Reshaping a nanobody against ClpS

The starting design is a 123-residue nanobody that the prediction cannot place with confidence on its target, the ATP-dependent Clp protease adapter protein ClpS from Rhizobium. All structures and binding effects here are computed, so experiments might show something different.

The target sequence: MSDNDVALTPKVKAKPKLDRPKLYKVILVNDDFTPREFVTAVLKVVFRMSEEAGYRVMMTAHKLGTAVVVVCAKDIAETKAKEAIDFGKEAGFPLMFTTEPEE

The starting binder sequence: DVQLVESGGGLVQPGGSLRLSCAASGFTSGINLMGWFRQAPGKEREFIGGIVIKSGLTYYAVSVKGRFTISRDNSKNTLYLQMNSLRPEDTAVYYCAARKRRYRSDIYYYDYWGQGTLVTVSS

Structure prediction before any mutation:
Amino acid sequence: MSDNDVALTPKVKAKPKLDRPKLYKVILVNDDFTPREFVTAVLKVVFRMSEEAGYRVMMTAHKLGTAVVVVCAKDIAETKAKEAIDFGKEAGFPLMFTTEPEE
Amino acid sequence: DVQLVESGGGLVQPGGSLRLSCAASGFTSGINLMGWFRQAPGKEREFIGGIVIKSGLTYYAVSVKGRFTISRDNSKNTLYLQMNSLRPEDTAVYYCAARKRRYRSDIYYYDYWGQGTLVTVSS
């Protein structure tokens, strides 16, 4: 039986993908002109939150000015934020979500 | 101008169902939001729920969530309110409302209102 010798050992290569940024926060920004019920509905539809979770996030933004909605990959975060903002634009509300890197 | 006419109100027993309609006519271009409100005797007008015209997104007050459903037929300019599991406290005049204007500080501001339809829930 032949053993794997040193020549059959896989060579170690640098793995550049270890340094890729991974995650972005989607942040709900409070405003005084978007109904609370509407904010909760957008959180449920776009971010698949339960009623209770959506209400809690909405209330966090109301009390603290902002709330983290979700942490996910950059492209997903940007897409979801745009979808949520677009719901507000269609209704005539100034609903705002932003994205930023998670440290 | 936009005219809104509600219909479908009436007397219903507790636990029953009723569907209200709101026909919109006139210059309806530019309406971006429609909603339902109600006012019981001696109480302030209460928001029930709304619908965003382009997306169809609906949202509801806690008092009616799970029991009431808003829908719309775009081709008929008609808004519906399906009311299920009705209770005596749902007795009120129900109003349809529509909005075109940029939003103001009153988050429940609507430009156009119907005359209302009475719903009475009683044994």
């Amino acid at each position: 039986m032949s053993d794997n010798d040193v020549a059959l050992t896989p060579k170690v290569k640098a793995k550049p993908k270890l340094d890729r940024p991974k995650l972005y926060k989607v942040i709900l920004v409070n405003d005084d002109f978007t109904p609370r019920e509407f904010v909760t509905a957008v959180l449920k539809v776009v971010f698949r939150m339960s009623e209770e979770a959506g209400y809690r996030v909405m209330m966090t933004a109301h009390k603290l000015g902002t709330a983290v909605v979700v942490v996910c990959a950059k492209d997903i975060a940007e897409t979801k934020a745009k979808e949520a903002i677009d719901f507000g634009k269609e209704a005539g509300f100034p609903l705002m979500f932003t994205t930023e890197p998670e440290e | 101008d936009v005219q809104l006419v509600e219909s479908g109100g009436g007397l219903v027993q507790p636990g029953g169902s009723l569907r209200l309609s709101c026909a919109a006519s006139g210059f309806t271009s530019g309406i971006n939001l429609m909603g339902w409100f109600r006012q019981a005797p001696g109480k302030e007008r209460e928001f029930i729920g709304g619908i965003v015209i382009k997306s169809g997104l609906t949202y509801y007050a806690v008092s009616v969530k799970g029991r009431f459903t808003i829908s719309r037929d775009n081709s008929k300019n008609t808004l519906y309110l399906q009311m299920n599991s009705l209770r005596p406290e749902d007795t009120a005049v129900y109003y349809c409302a529509a909005r075109k204007r940029r939003y103001r500080s009153d988050i429940y501001y609507y430009d156009y209102w119907g005359q209302g339809t009475l719903v009475t829930v009683s044994s």

Residues are numbered sequentially along each chain, without an antibody numbering scheme. Each trial makes its replacements in the baseline, the best design so far.

Trial 1 makes L33V in CDR1, the first of the binder's three recognition loops, and as a result predicted affinity is gained. The binder now has a defined position, with its Val33 resting on target Ala91. Valine is shorter than leucine and may let the two surfaces come closer. L33V joins the baseline.

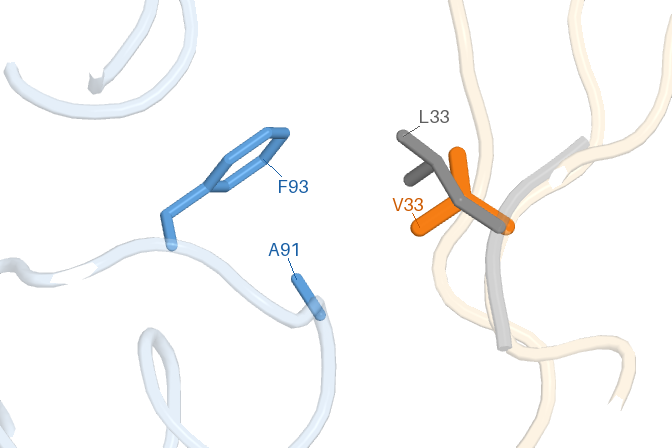
L33V, with the old side chain in gray, the new one in orange, and target Ala91 and Phe93 in blue. Each close-up shows one of several predicted models, with close polar atoms joined by dashes; a bond that most other predictions lack is treated as absent in the text.

With R104L in place in CDR3, predicted binding in trial 2 is weaker than for the baseline. Binder Arg104 lies against target Phe33 and Pro94, whereas the leucine variant has no reliable placement. Arginine's reach or charge may matter at this stage, even beside nonpolar residues, and it stays.

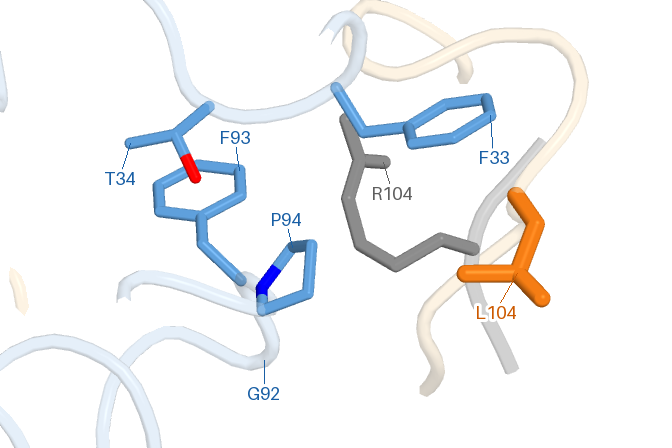
R104L with target Phe33, Thr34, Gly92, Phe93 and Pro94.

When you put I107P into CDR3 in trial 3, predicted affinity rises sharply. Isoleucine touches only target Phe33, while proline spans Phe33, Thr34 and Pro35. Binder Tyr108 also gains contact with target Glu37, though binder Arg104 leaves target Pro94. Proline restricts the backbone, and may hold CDR3 in a shape that matches this target loop. I107P is carried forward alongside L33V.

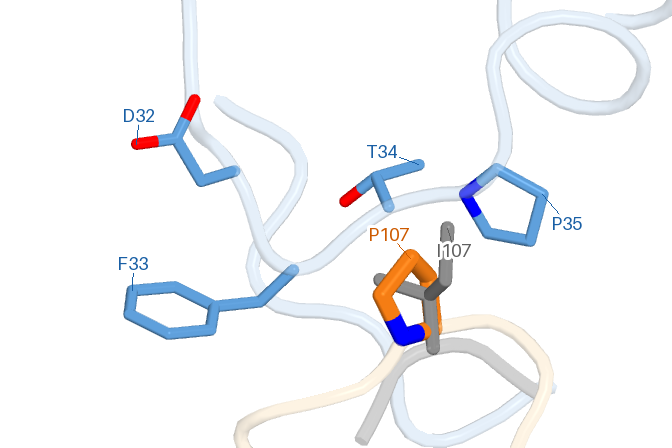
I107P with target Asp32, Phe33, Thr34 and Pro35.

Taken on its own in trial 4, V52I in CDR2 appears to disfavor predicted binding. Both side chains sit against target Phe38, Glu90 and Ala91, so the contacts do not explain the loss. There may simply be too little room for an extra carbon. Valine stays.

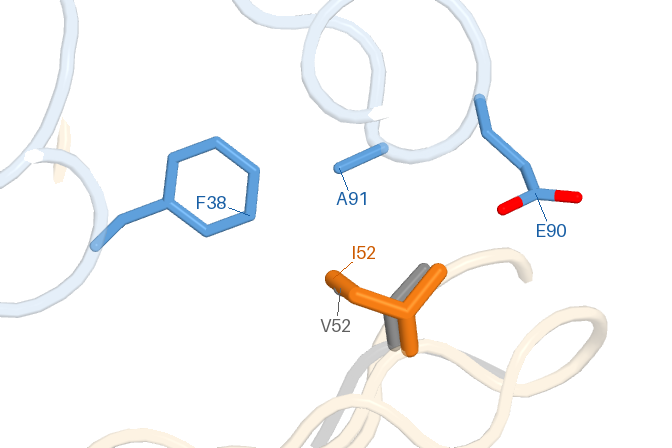
V52I with target Phe38, Glu90 and Ala91.

Carrying V52Y in trial 5, the binder is expected to attach far less firmly. Valine's fit against target Phe38, Glu90 and Ala91 gives way to a complex that cannot be modelled with confidence. Together with the isoleucine result, this suggests a tight space where more bulk costs more. The replacement is dropped.

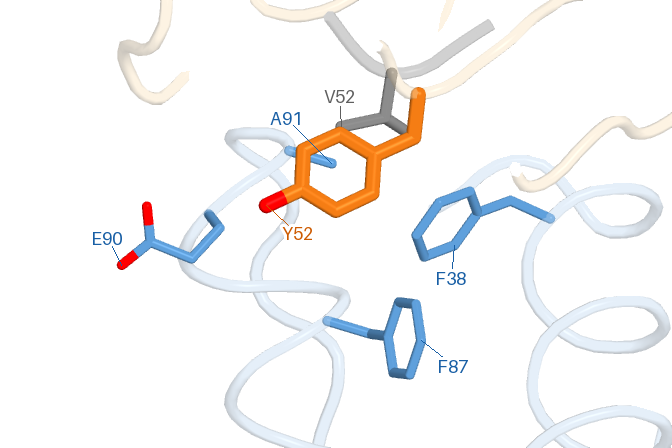
V52Y with target Phe38, Phe87, Glu90 and Ala91.

As a result of L57W in CDR2, much predicted affinity is lost in trial 6. Leucine covers a hydrophobic patch on the target's helices, formed by Phe38, Ala41, Val45 and Phe87. Tryptophan reaches these and Val42, and binder Asn32 and Arg101 gain hydrogen bonds to the target backbone. However, binder Ser55 loses target Phe87, and binder Tyr59 loses target Pro35. The large ring may push its neighbours out of place, at a cost the new contacts cannot repay. Leucine stays.

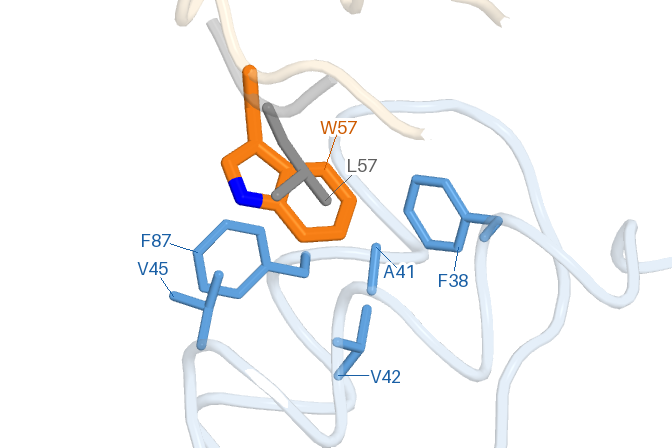
L57W with target Phe38, Ala41, Val42, Val45 and Phe87.

With Y108E in place in CDR3, modelled binding in trial 7 is far weaker than for the baseline. Tyrosine rests on target Pro35 and Glu37 and hydrogen bonds to the latter, while glutamate keeps no lasting contact. Binder Phe47, Tyr59 and Arg99 lose contacts too. Loss of the ring is a likely cause, perhaps worsened by repulsion from target Glu37. Tyrosine is kept.

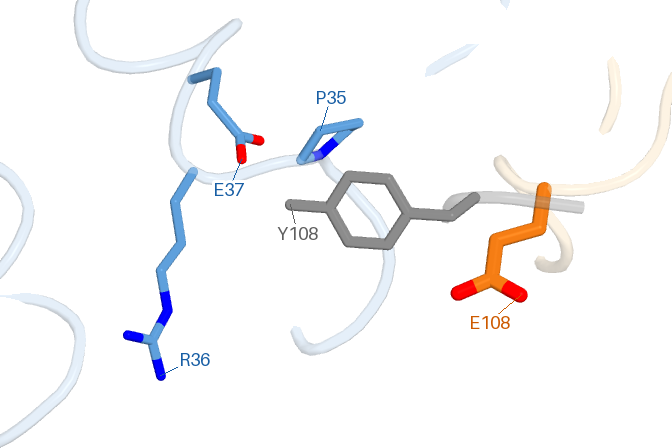
Y108E with target Pro35, Arg36 and Glu37.

When you put Y59N into CDR2 in trial 8, computed affinity falls steeply. Tyrosine stretches across target Pro35, Glu37 and Phe38, and the smaller asparagine keeps Glu37 and Phe38 but misses Pro35. Aromatic rings often stack well on proline, which may be what the binder gives up here. The baseline is unchanged.

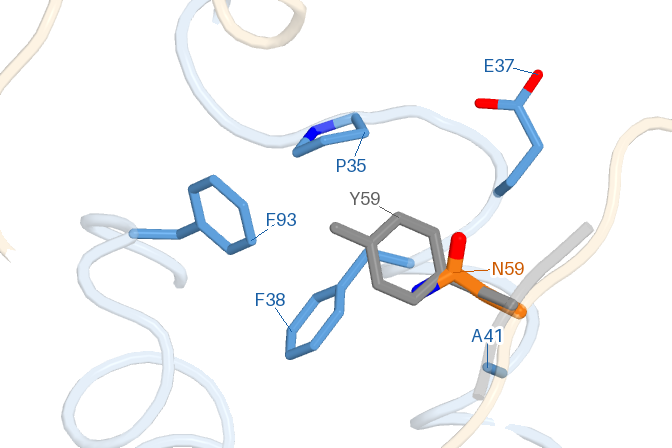
Y59N with target Pro35, Glu37, Phe38, Ala41 and Phe93.

Taken on its own in trial 9, Y108L appears to strongly disfavor predicted binding. Leucine only grazes target Pro35 and loses tyrosine's packing and hydrogen bond with target Glu37. Binder Pro107 also slips off target Thr34. Hydrophobic character alone seems insufficient here, and tyrosine stays.

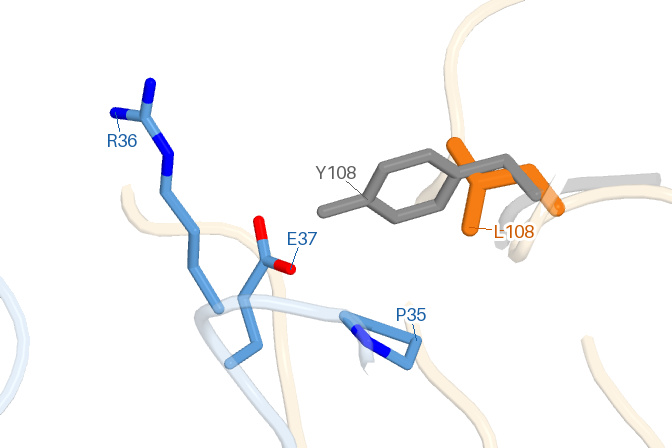
Y108L with target Pro35, Arg36 and Glu37.

Carrying S105W in CDR3 in trial 10, the binder is predicted to attach with about equal firmness. Serine brushes target Asp32 and Phe33, while tryptophan makes fuller contact with Phe33. That contact brings no clear benefit, perhaps because it lies at the rim of the interface, and the replacement is not kept.

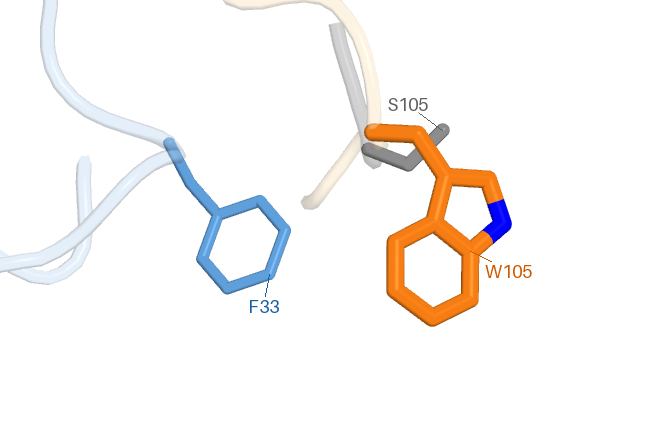
S105W with target Phe33.

Trial 11 pairs V33M in CDR1 with K54R in CDR2, and as a result a great deal of predicted affinity is lost. Methionine keeps valine's contact with target Ala91 and adds Phe93. Arginine, like lysine, lies against target Glu90, and adds a salt bridge to it. Elsewhere, binder Phe47 loses target Glu37 and binder Arg99 loses target Phe93. The larger side chains may shift the binder, but neither can be blamed alone. Both are dropped.

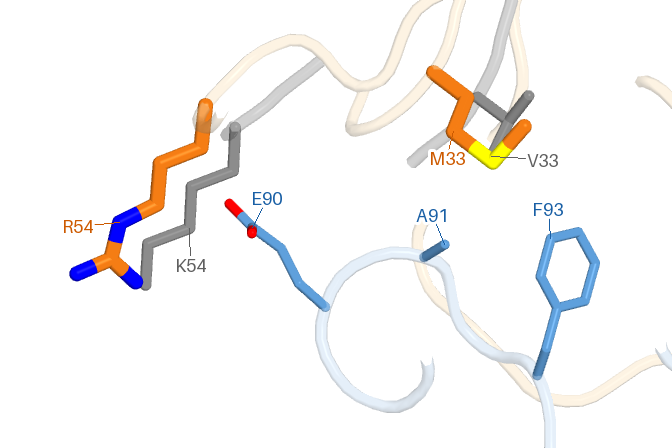
V33M and K54R with target Glu90, Ala91 and Phe93.

With Y108K in place in trial 12, predicted binding is weaker than for the baseline. Lysine could in principle pair with target Glu37, yet it replaces tyrosine's ring and hydrogen bond with no stable contact. Binder Arg104 gains target Phe33, while binder Arg99 and Pro107 lose target Phe93 and Thr34, respectively. Positive charge may make the loss milder than with glutamate or leucine, but tyrosine remains.

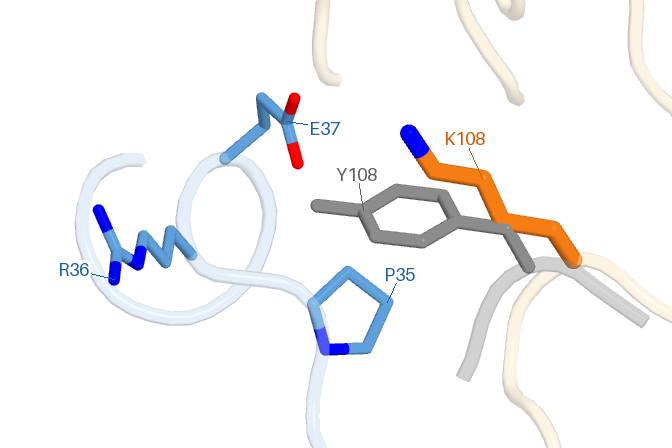
Y108K with target Pro35, Arg36 and Glu37.

When you put T58Y into CDR2 and P107M into CDR3 in trial 13, predicted affinity falls sharply. In the baseline, binder Thr58 skims target Ala41 and binder Pro107 lies along target Phe33, Thr34 and Pro35. With both replaced, the binder's position becomes uncertain. Losing proline is a plausible cause, but this trial cannot separate the two effects. Neither replacement is kept.

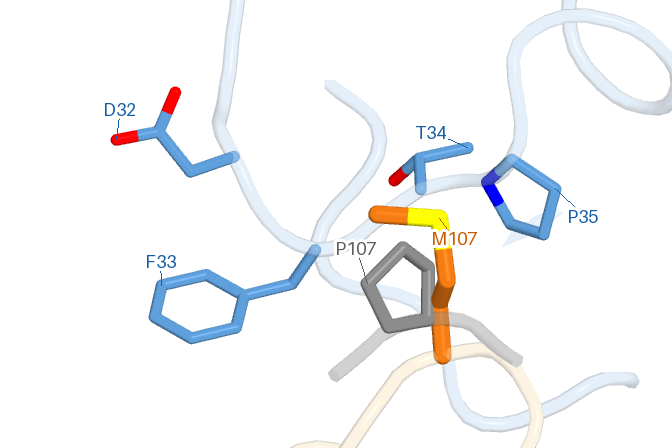
P107M with target Asp32, Phe33, Thr34 and Pro35.

Taken on its own in trial 14, S105G appears to be binding-neutral in the prediction. Glycine, like serine, makes only glancing contact with target Asp32 and Phe33. Since tryptophan is also tolerated, side-chain size seems to matter little here. The baseline keeps serine.

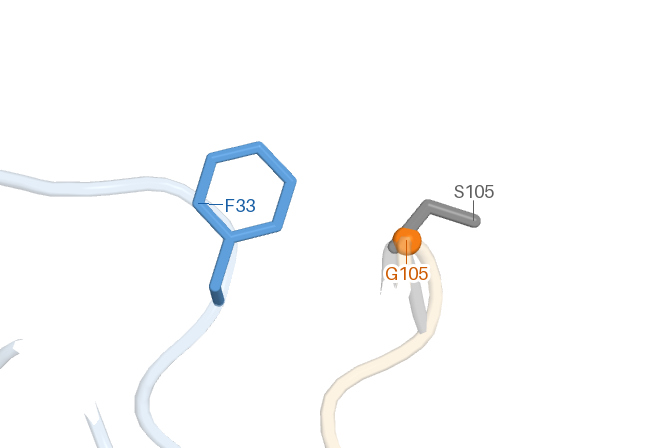
S105G with target Phe33.

Carrying S55T in CDR2 in trial 15, the binder is expected to attach about as firmly as the baseline. Threonine preserves serine's contact with target Phe87 and also reaches Glu90. Its extra methyl group seems to fit without contributing much, so serine stays.

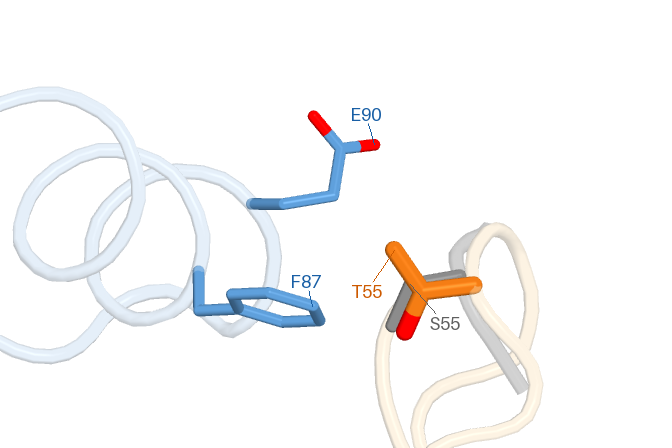
S55T with target Phe87 and Glu90.

As a result of P107W in trial 16, much predicted affinity is lost. Proline's fit along target Phe33, Thr34 and Pro35 gives way to a binder with no dependable placement. Isoleucine and tryptophan both fare far worse than proline, which suggests that a compact shape or a constrained backbone matters more than hydrophobic bulk. Proline is retained.

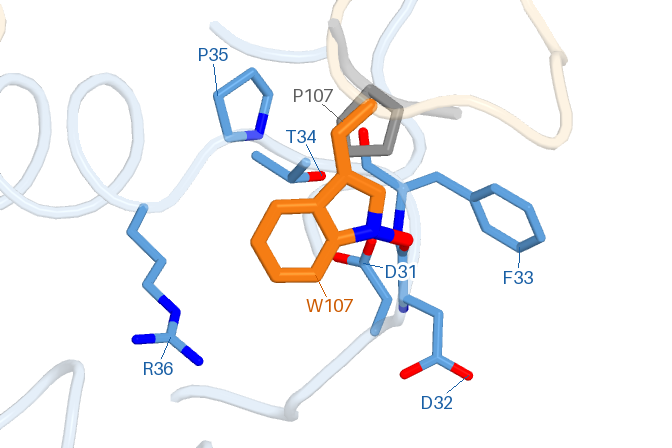
P107W with target Asp31, Asp32, Phe33, Thr34, Pro35 and Arg36.

With N32G in CDR1 and S105G in CDR3 in trial 17, predicted binding is stronger than for the baseline. Binder Asn32 touches target Ala91 and hydrogen bonds to the backbone of target Glu90, whereas glycine only brushes them. Binder Gly105 stays in light contact with target Phe33. The gains lie elsewhere: binder Arg99 hydrogen bonds to the backbone of target Gly92, and binder Arg101 rests on that glycine and bonds to the Glu90 backbone. Removing asparagine may make room for CDR3. S105G alone is neutral, which points to N32G, though the two may cooperate. Both are kept.

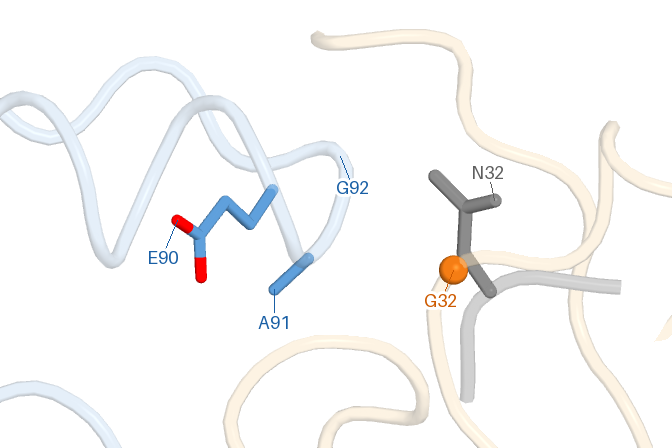
N32G with target Glu90, Ala91 and Gly92.

The best design therefore carries N32G, L33V, S105G and I107P. It is predicted to bind far better than the start, with a confidently modelled interface.

Its sequence: DVQLVESGGGLVQPGGSLRLSCAASGFTSGIGVMGWFRQAPGKEREFIGGIVIKSGLTYYAVSVKGRFTISRDNSKNTLYLQMNSLRPEDTAVYYCAARKRRYRGDPYYYDYWGQGTLVTVSS

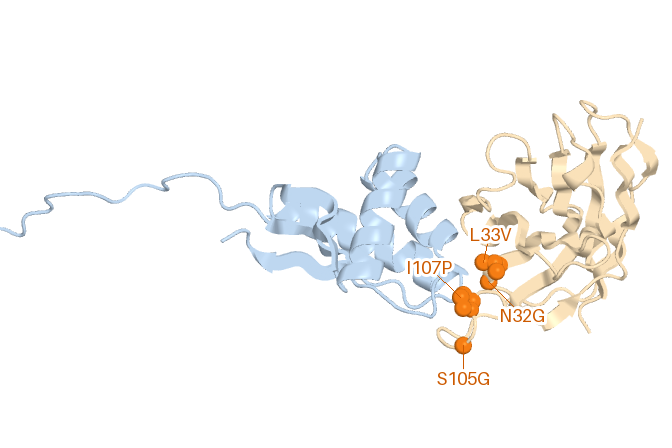
The whole final complex, with the target in pale blue, the binder in pale orange, and side chains that differ from the start as orange spheres.

The predictions favor a binder that meets the target's stretch from Phe33 to Phe38 with rings: proline at binder position 107, tyrosine at 59, and a tyrosine at 108 that also hydrogen bonds to target Glu37. Against the target's helices, they favor modest aliphatic side chains, with binder Val33 on target Ala91, binder Val52 against target Phe38 and Ala91, and binder Leu57 across the hydrophobic patch.

Along the target's backbone from Lys89 to Gly92, the modelled hydrogen bonds come from binder Arg99, Arg101 and Tyr103, apparently helped by glycine at binder position 32. The binder's framework adds Phe47 against target Glu37 and a salt bridge from Lys65 to target Glu51, though no trial replaces either. Binder position 105 tolerates both small and large side chains, and 55 accepts serine or threonine.

The predictions argue against extra bulk at binder positions 52 and 57, trading either key tyrosine for a non-aromatic residue, and giving up Pro107. On this surface, they favor side chains that fit while leaving their neighbours' contacts intact over those that merely touch more of the target.